The target is a polygalacturonase from rosids, possibly a single domain of it.

Target sequence: MVFISLLILINNSSDSTCIEDCSIAMGHDAIALKSGWDEYGIAYGRPTTNVHIRRVNLQSSSGSSLAFGSEMSGGISNVCVEQVHLYNSFSGIEFRTTKGRGGYIQEIIISDVAMENIHTAFSATGQIGSHPDDHFDPNALPVLDHITLQNVIGTNITIAGSFTGIQESPFTSICLSNISLSTTPPASISWVCSNVSGFSQWVFPEPCPSLESSLLNSSSTCLSRLNSSPTQTAVL

Starting binder: GSKSNNVQILAGSLQDDAIPEGEEVSVKIRIRNLGKKPLYVAAVIEEDDDGNLEVVLIISDDPDDVKDPVKIEAGDEEDIEAS

Co-folded model of the target and the binder:
Amino acid sequence: MVFISLLILINNSSDSTCIEDCSIAMGHDAIALKSGWDEYGIAYGRPTTNVHIRRVNLQSSSGSSLAFGSEMSGGISNVCVEQVHLYNSFSGIEFRTTKGRGGYIQEIIISDVAMENIHTAFSATGQIGSHPDDHFDPNALPVLDHITLQNVIGTNITIAGSFTGIQESPFTSICLSNISLSTTPPASISWVCSNVSGFSQWVFPEPCPSLESSLLNSSSTCLSRLNSSPTQTAVL
Amino acid sequence: GSKSNNVQILAGSLQDDAIPEGEEVSVKIRIRNLGKKPLYVAAVIEEDDDGNLEVVLIISDDPDDVKDPVKIEAGDEEDIEAS
Repeated sequence: MVFISLLILINNSSDSTCIEDCSIAMGHDAIALKSGWDEYGIAYGRPTTNVHIRRVNLQSSSGSSLAFGSEMSGGISNVCVEQVHLYNSFSGIEFRTTKGRGGYIQEIIISDVAMENIHTAFSATGQIGSHPDDHFDPNALPVLDHITLQNVIGTNITIAGSFTGIQESPFTSICLSNISLSTTPPASISWVCSNVSGFSQWVFPEPCPSLESSLLNSSSTCLSRLNSSPTQTAVL
Repeated sequence: GSKSNNVQILAGSLQDDAIPEGEEVSVKIRIRNLGKKPLYVAAVIEEDDDGNLEVVLIISDDPDDVKDPVKIEAGDEEDIEAS
């Protein structure tokens, strides 16, 4: 069996791009935002930025409804996701990177999310095993920070979150706010965390202590709005 | 901020969860250019390290960024197909 993903690479730095009012169902990632594309000679190193995703329904039977990376060497930033329904997926929202990628995933706001029948609601990993070429620099450490996840309701979830960062470049400034996930079965492990720090408020199940840092606060960690205008309408 | 040029991606085709190995796949994506400049778009199917398929949608305001692009004029929309 062969699974299909939808990967989106946007080299339009002077404009905003809006993905809205559609339904996408794939065998693997339904939407994966990427930057850098080694095999086609497109402008490597240009970021994917100024993206709005809103009013979409996403399904990924074996992957992520919404993913960022693992091709992120050119950077991914200034992404606003709102009013989305994620269902029947292995992962709900996933951030992927590894040592040697360089680049960044930052300034991401995801809000007003309904999740249904998701194995892992939130996933961020710094240990993706494959590399895009043979000559990566292991000291090219990626940055994953300033990611806000808020106003999320989920049902039939197995794992609430799995944030496994990079020891040399931990994930930071992760903000979780107003998140309610009903896990099935209720006795399973809800959160797995390593090499990550952030702030959380009104999150159930309770996240890892490292995501409840008293040294951080919502004004310095949580994003409230990105500098992008939504201008897209209509679909179908 | 950005200019007021905007791109709208309208995914109108659903795909099966899994495709038997060796079968052809076709994906159609509708894109509307709400901006003021032409856009250059391509959708290609790639194979990842595990043998799974990736539909790569590339959107740029520079035709040199995209191999064999479809040009979408300002105010127009096009169905972009990969197979």

All structures and effects on binding here are computed estimates, and none has been tested experimentally.

## Step 1: Pro20Phe + Gly51Asn

The binder's loop residue Pro20 rests against target Met1, while Gly51, in its fourth strand, grazes target Val2. Replacing both leaves predicted binding about the same, so the starting sequence remains the working design. Phe20 finds no lasting partner and Asn51 stays marginal. New backbone hydrogen bonds to target Ser23 may offset the lost contact.

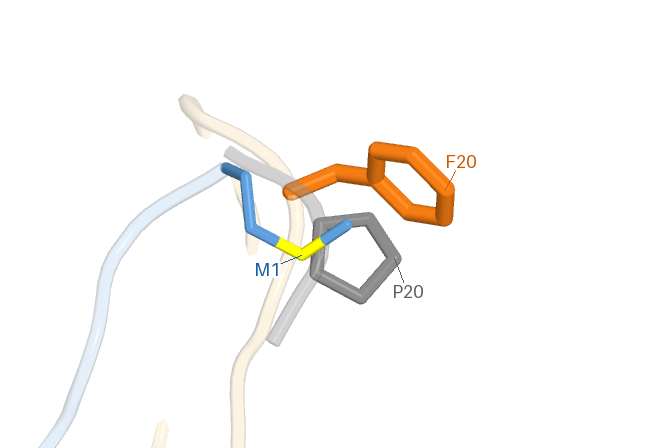
Pro20Phe beside target Met1, with the old side chain gray, the new one orange and the target blue. Throughout, dashed lines are the polar contacts of just the one model drawn; a bond that most other predictions lack is treated as absent in the text.

## Step 2: Ile58His

Ile58, in the binder's fourth strand, leans against target Ile42. Histidine here is predicted to impair binding and is dropped. The complex cannot be modeled reliably, so it is only a guess that a rigid, polar ring fits this hydrophobic spot poorly.

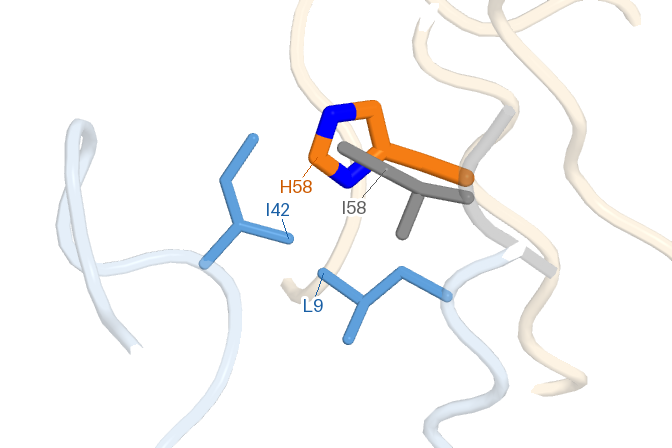
Ile58His with target Leu9 and Ile42.

## Step 3: Asp17Gly + Glu46Gln

Binder loop residue Asp17 shares a backbone hydrogen bond with target Gly27 and touches Ser61. Glu46, in the binder's third strand, meets target Tyr40 near the like-charged Glu39. The pair comes out level in the prediction and is not kept. Both new residues only skim the target, so any relief from charge repulsion may be canceled by lost contacts.

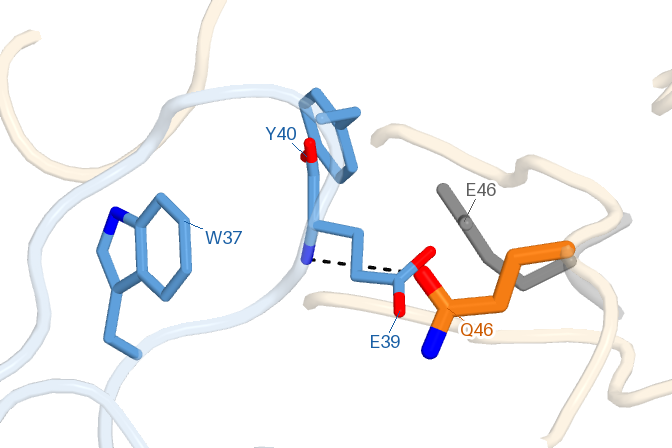
Glu46Gln with target Trp37, Glu39 and Tyr40.

## Step 4: Gly12Ile + Arg32Lys

Gly12, in the binder's first strand, has no stable partner, and Arg32, in its second, just brushes target Ala234. Together the substitutions are predicted to strengthen binding, and both enter the working design.

Ile12 now lies against target Met26, while Lys32 makes no consistent contact. The binder also shifts, adding backbone hydrogen bonds from its Asn5 and Val7 to target Cys18 and Glu20, respectively. Hydrophobic contact where there was no side chain is a plausible benefit, but neither substitution is tested alone.

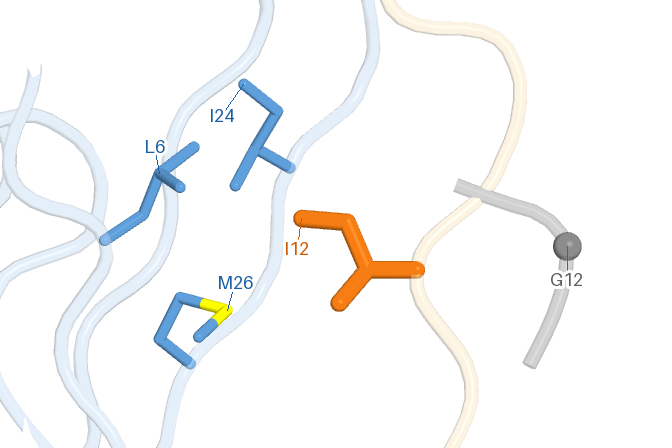
Gly12Ile with target Leu6, Ile24 and Met26, the old binder superimposed on the new pose.

## Step 5: Glu21Pro + Lys37Arg

Both positions lie in binder loops, where Glu21 has no regular partner and Lys37 forms a salt bridge with target Asp15. This variant is superior by the score and is carried forward. Arg37 keeps the bridge and Pro21 gains no firm contact, so the contacts do not explain the gain. Proline might stiffen its loop, or arginine might hold the carboxylate better.

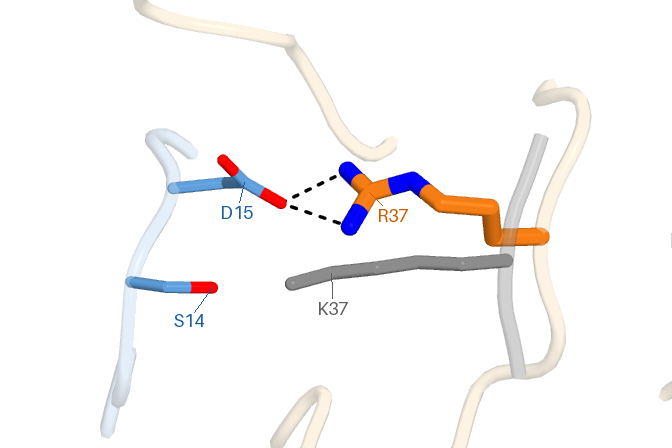
Lys37Arg with target Ser14 and Asp15.

## Step 6: Asp61Glu

Asp61, just past the binder's fourth strand, hydrogen-bonds to the backbone and side chain of target Ser13, close to the target's negatively charged Asp15. Glutamate is predicted to weaken binding sharply and is rejected. No trustworthy model of the complex emerges, but the extra methylene may push the carboxylate beyond its hydrogen-bonding position.

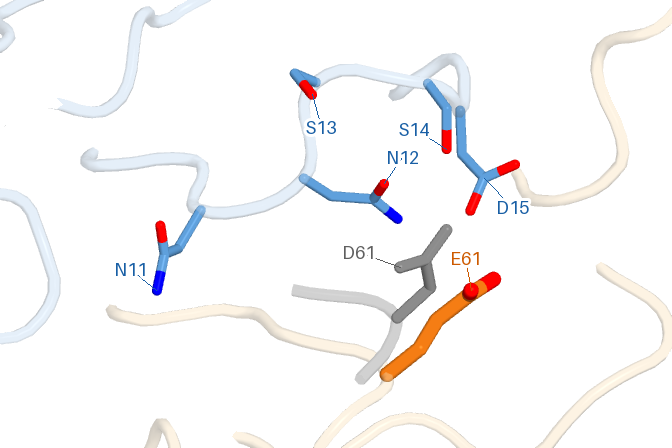
Asp61Glu with the target stretch from Asn11 to Asp15.

## Step 7: Asn52Asp

In the binder's fourth strand, Asn52 touches target Phe3 and hydrogen-bonds to its backbone. Aspartate comes out behind in the prediction, so asparagine stays. Asp52 still meets Phe3 but loses the hydrogen bond, and binder Asp61 loses its bond to the target Ser13 backbone. A new salt bridge from binder Glu54 to target Lys34 does not compensate. Placing a charge against a hydrophobic ring may be the main cost.

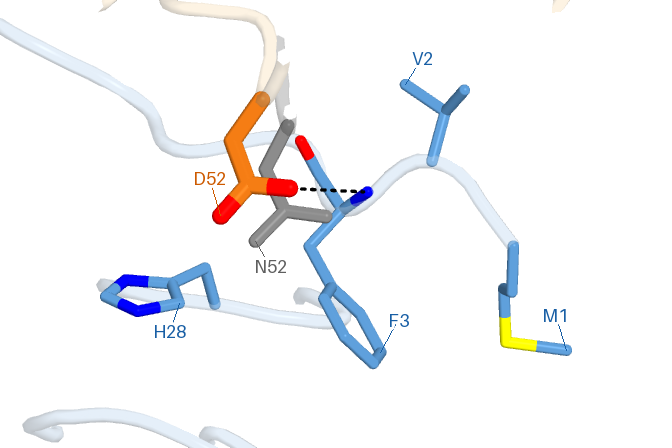
Asn52Asp with target Met1, Val2, Phe3 and His28.

## Step 8: Leu34Glu + Leu57Phe

Binder loop residue Leu34 touches target Glu20, while Leu57, in the fourth strand, pairs its backbone with target Leu7 and Leu9. The combination is far inferior by the score and is discarded.

Glu34 holds no lasting contact. Phe57 keeps the backbone pairing and meets target Leu6, but the binder moves and its Asn5 loses backbone bonds to target Ser16 and Cys18. Repulsion between the glutamates, the bulk of the ring, or both could be responsible.

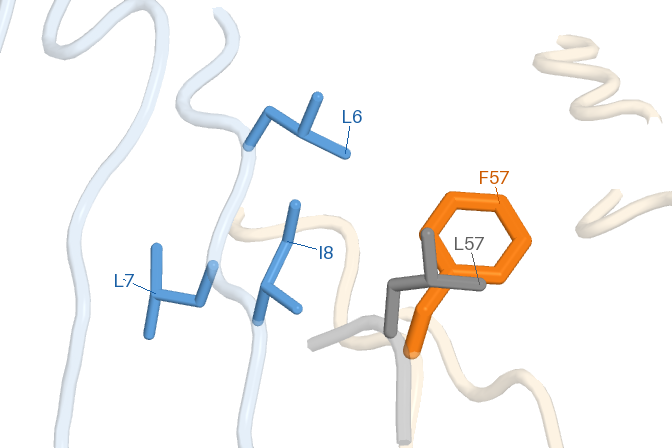
Leu57Phe with target Leu6, Leu7 and Ile8.

## Step 9: Asn52Leu

Binder Asn52, with its contact and hydrogen bond to target Phe3, now becomes leucine. Predicted binding hardly changes, and the working design stands. Leu52 settles against target His28, and binder Val55 picks up target Ile4. The hydrogen bond seems replaceable by nonpolar contact, which suggests that charge is what hurts aspartate here.

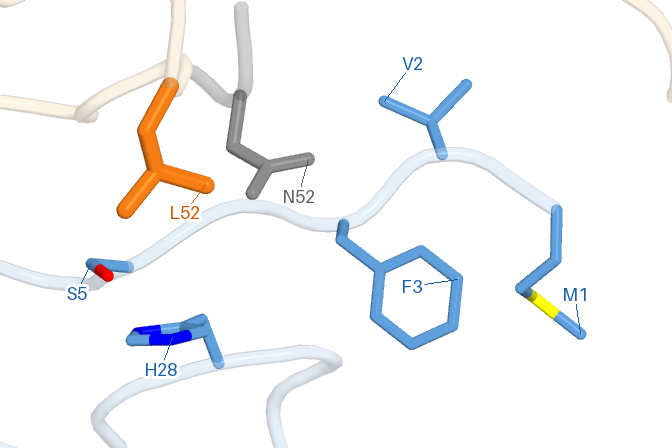
Asn52Leu with target Met1, Val2, Phe3, Ser5 and His28.

## Step 10: Leu34Lys

Binder Leu34 offers only a hydrocarbon surface to target Glu20. Lysine is predicted to improve binding and is adopted. It preserves that contact and adds salt bridges to target Glu20 and Asp21, which apparently outweigh having the target's positive Arg55 nearby. This fits the idea that glutamate brings an unfavorable charge in step 8.

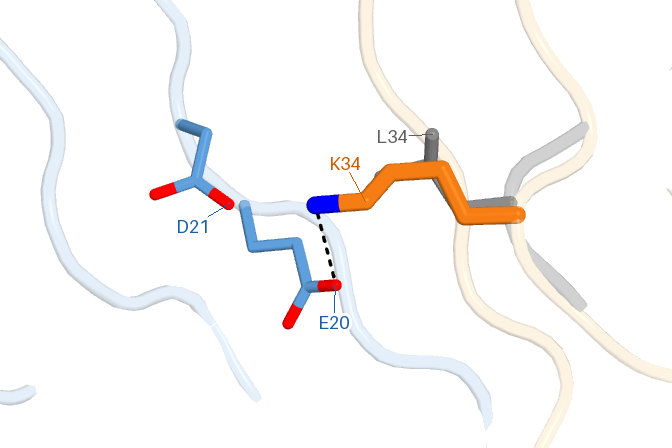
Leu34Lys with target Glu20 and Asp21.

## Step 11: Ile58Gln

In the working design, binder Ile58 sits against target Leu9. Glutamine roughly ties by the score and is not taken up. Gln58 retains the contact and hydrogen-bonds to target Asn11, while binder Asp65 loses its own bond to that residue, perhaps an even trade. Since a flexible amide is tolerated, polarity alone is unlikely to explain the histidine result.

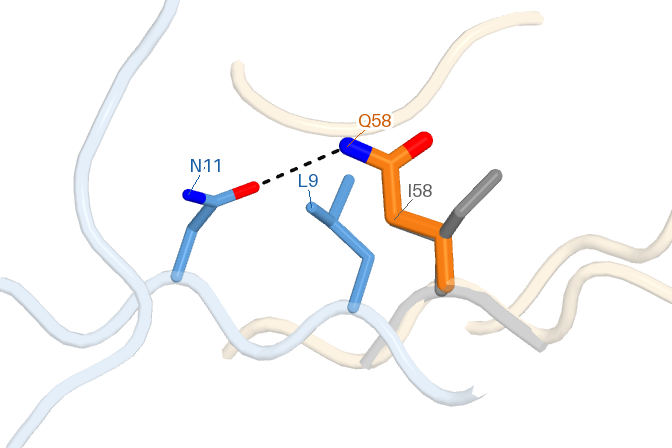
Ile58Gln with target Leu9 and Asn11.

## Step 12: Lys3Arg + Asp61Glu

Near the binder's N-terminus, Lys3 pairs its backbone with target Ser16. Binder Asp61 hydrogen-bonds to target Ser13 and to the backbone of Asp15. The double substitution falls far behind in the prediction and is dropped. Arg3 forms a salt bridge with target Asp15, but Glu61 only grazes target Ser13 and Ser14. Given step 6, the glutamate is the likelier cause.

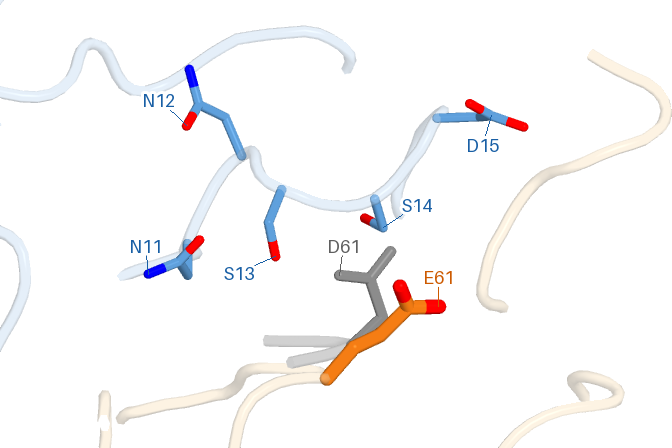
Asp61Glu with target Asn11, Asn12, Ser13, Ser14 and Asp15.

## Step 13: Pro21Glu + Leu53Trp

Binder Pro21 has no stable partner, whereas Leu53, in the fourth strand, touches target Val2 and pairs its backbone with Phe3 and Ser5. These changes are predicted to impair binding severely, and neither is kept. Trp53 has the same partners as leucine and Glu21 brushes target Val2, so the contacts offer little explanation. An oversized indole or a loosened loop could each contribute.

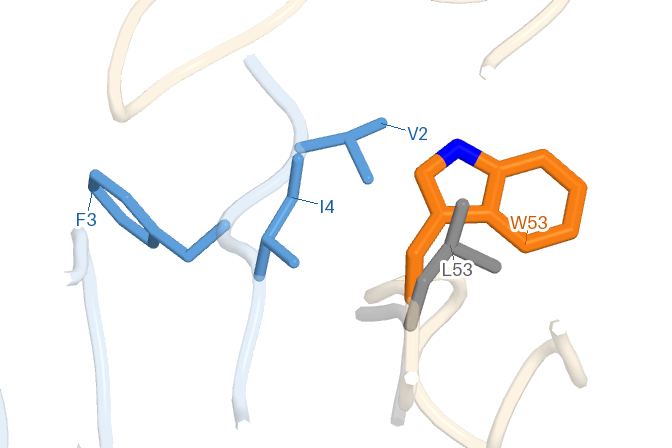
Leu53Trp with target Val2, Phe3 and Ile4.

## Step 14: Asp61Glu

Binder Asp61, still bonded to target Ser13 and the Asp15 backbone, is lengthened with no accompanying change. The variant is again far inferior by the score, so aspartate remains. Glu61 makes no consistent target contact. With the charge unchanged, side-chain reach and geometry are the likely issue.

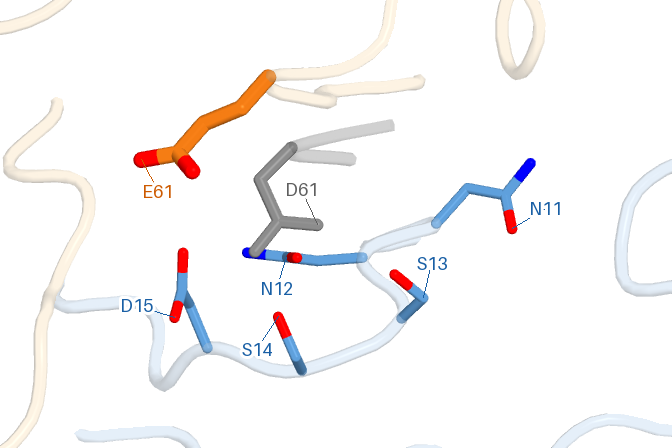
Asp61Glu beside target residues Asn11 through Asp15.

## Step 15: Leu57Tyr + Asp65Gln

Binder Leu57 lies against target Ile8 while pairing with Leu7 and Leu9, and the backbone of binder loop residue Asp65 bonds to target Asn11. The pair is predicted to weaken binding greatly and is set aside.

Gln65 hydrogen-bonds to Asn11, and Tyr57 keeps the pairing but contacts target Leu6 in place of Ile8. The binder shifts, and its Lys3 and Asn5 lose their backbone bonds to the target. The resemblance to step 8 suggests that a ring at position 57 disturbs the docking, though neither aromatic is tested alone.

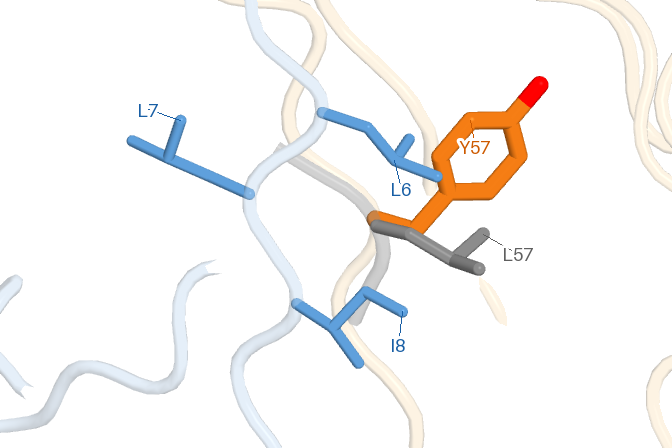
Leu57Tyr with target Leu6, Leu7 and Ile8.

## Step 16: Pro20Tyr

At this stage, binder loop residue Pro20 has no persistent contact with the target. Tyrosine makes essentially no difference to the prediction, and proline is retained. Like phenylalanine in step 1, the ring finds nothing to hold, which probably explains the indifference.

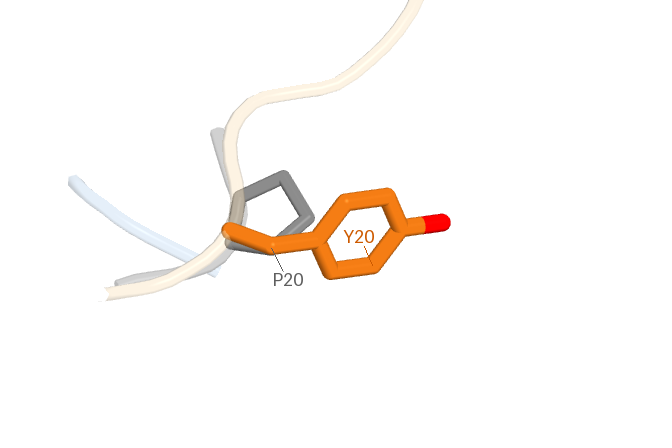
Pro20Tyr, with no target residue near enough to draw.

## Step 17: Leu14Lys

Leu14, in the loop after the binder's first strand, touches target Ile4. Lysine comes out ahead in the prediction and joins the working design. Lys14 lies along target Met26 and hydrogen-bonds to the backbone of Ala25, probably making use of both its hydrocarbon stem and its amino tip. Nearby, binder Ile12 gains contact with target Ile24, and binder Asp17 engages target Gly27 and Ser61.

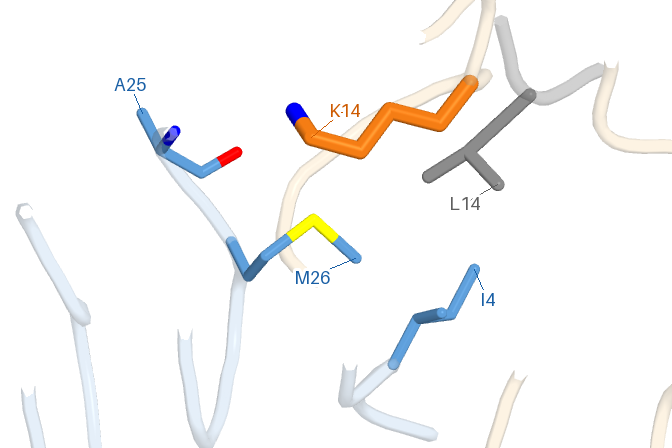
Leu14Lys with target Ile4, Ala25 and Met26.

## The resulting design

The best design carries Gly12Ile + Leu14Lys + Glu21Pro + Arg32Lys + Leu34Lys + Lys37Arg. It is far superior to the start by the score, and its interface is modeled with confidence.

Final sequence: GSKSNNVQILAISKQDDAIPPGEEVSVKIRIKNKGKRPLYVAAVIEEDDDGNLEVVLIISDDPDDVKDPVKIEAGDEEDIEAS

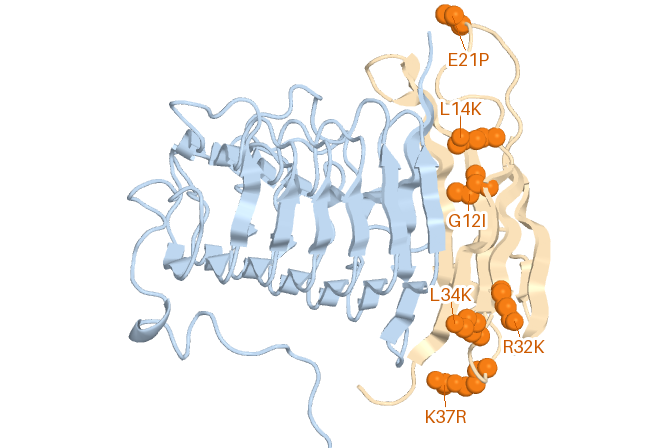
The whole final complex, with the target pale blue, the binder pale orange and the substituted side chains as orange spheres.

## What this target wants from a binder

The predictions favor backbone pairing along two target strands. Binder residues 3, 5 and 7 pair with target Ser16, Cys18 and Glu20, while binder residues 53, 55, 57 and 59 follow the target from Phe3 to Asn11. Leucine is the safer choice at binder positions 53 and 57, since every variant with an aromatic there falls far behind, although each also carries a second substitution.

Among the binder's side chains, the clearest predicted preference is for a short aspartate at 61, bonded to target Ser13. Lysine is favored at 34, facing target Glu20 and Asp21, and at 14, reaching target Ala25 and Met26. A hydrophobic residue at 12, against target Ile24 and Met26, also looks useful, as do proline at 21 and arginine at 37 beside target Asp15, but that evidence comes only from paired substitutions.

On the binder, the predictions argue strongly against glutamate at 61, and also against aspartate at 52, histidine at 58 and, less directly, an acid at 34. Leucine at 52, glutamine at 58 and aromatics at 20 are tolerated but bring no predicted gain.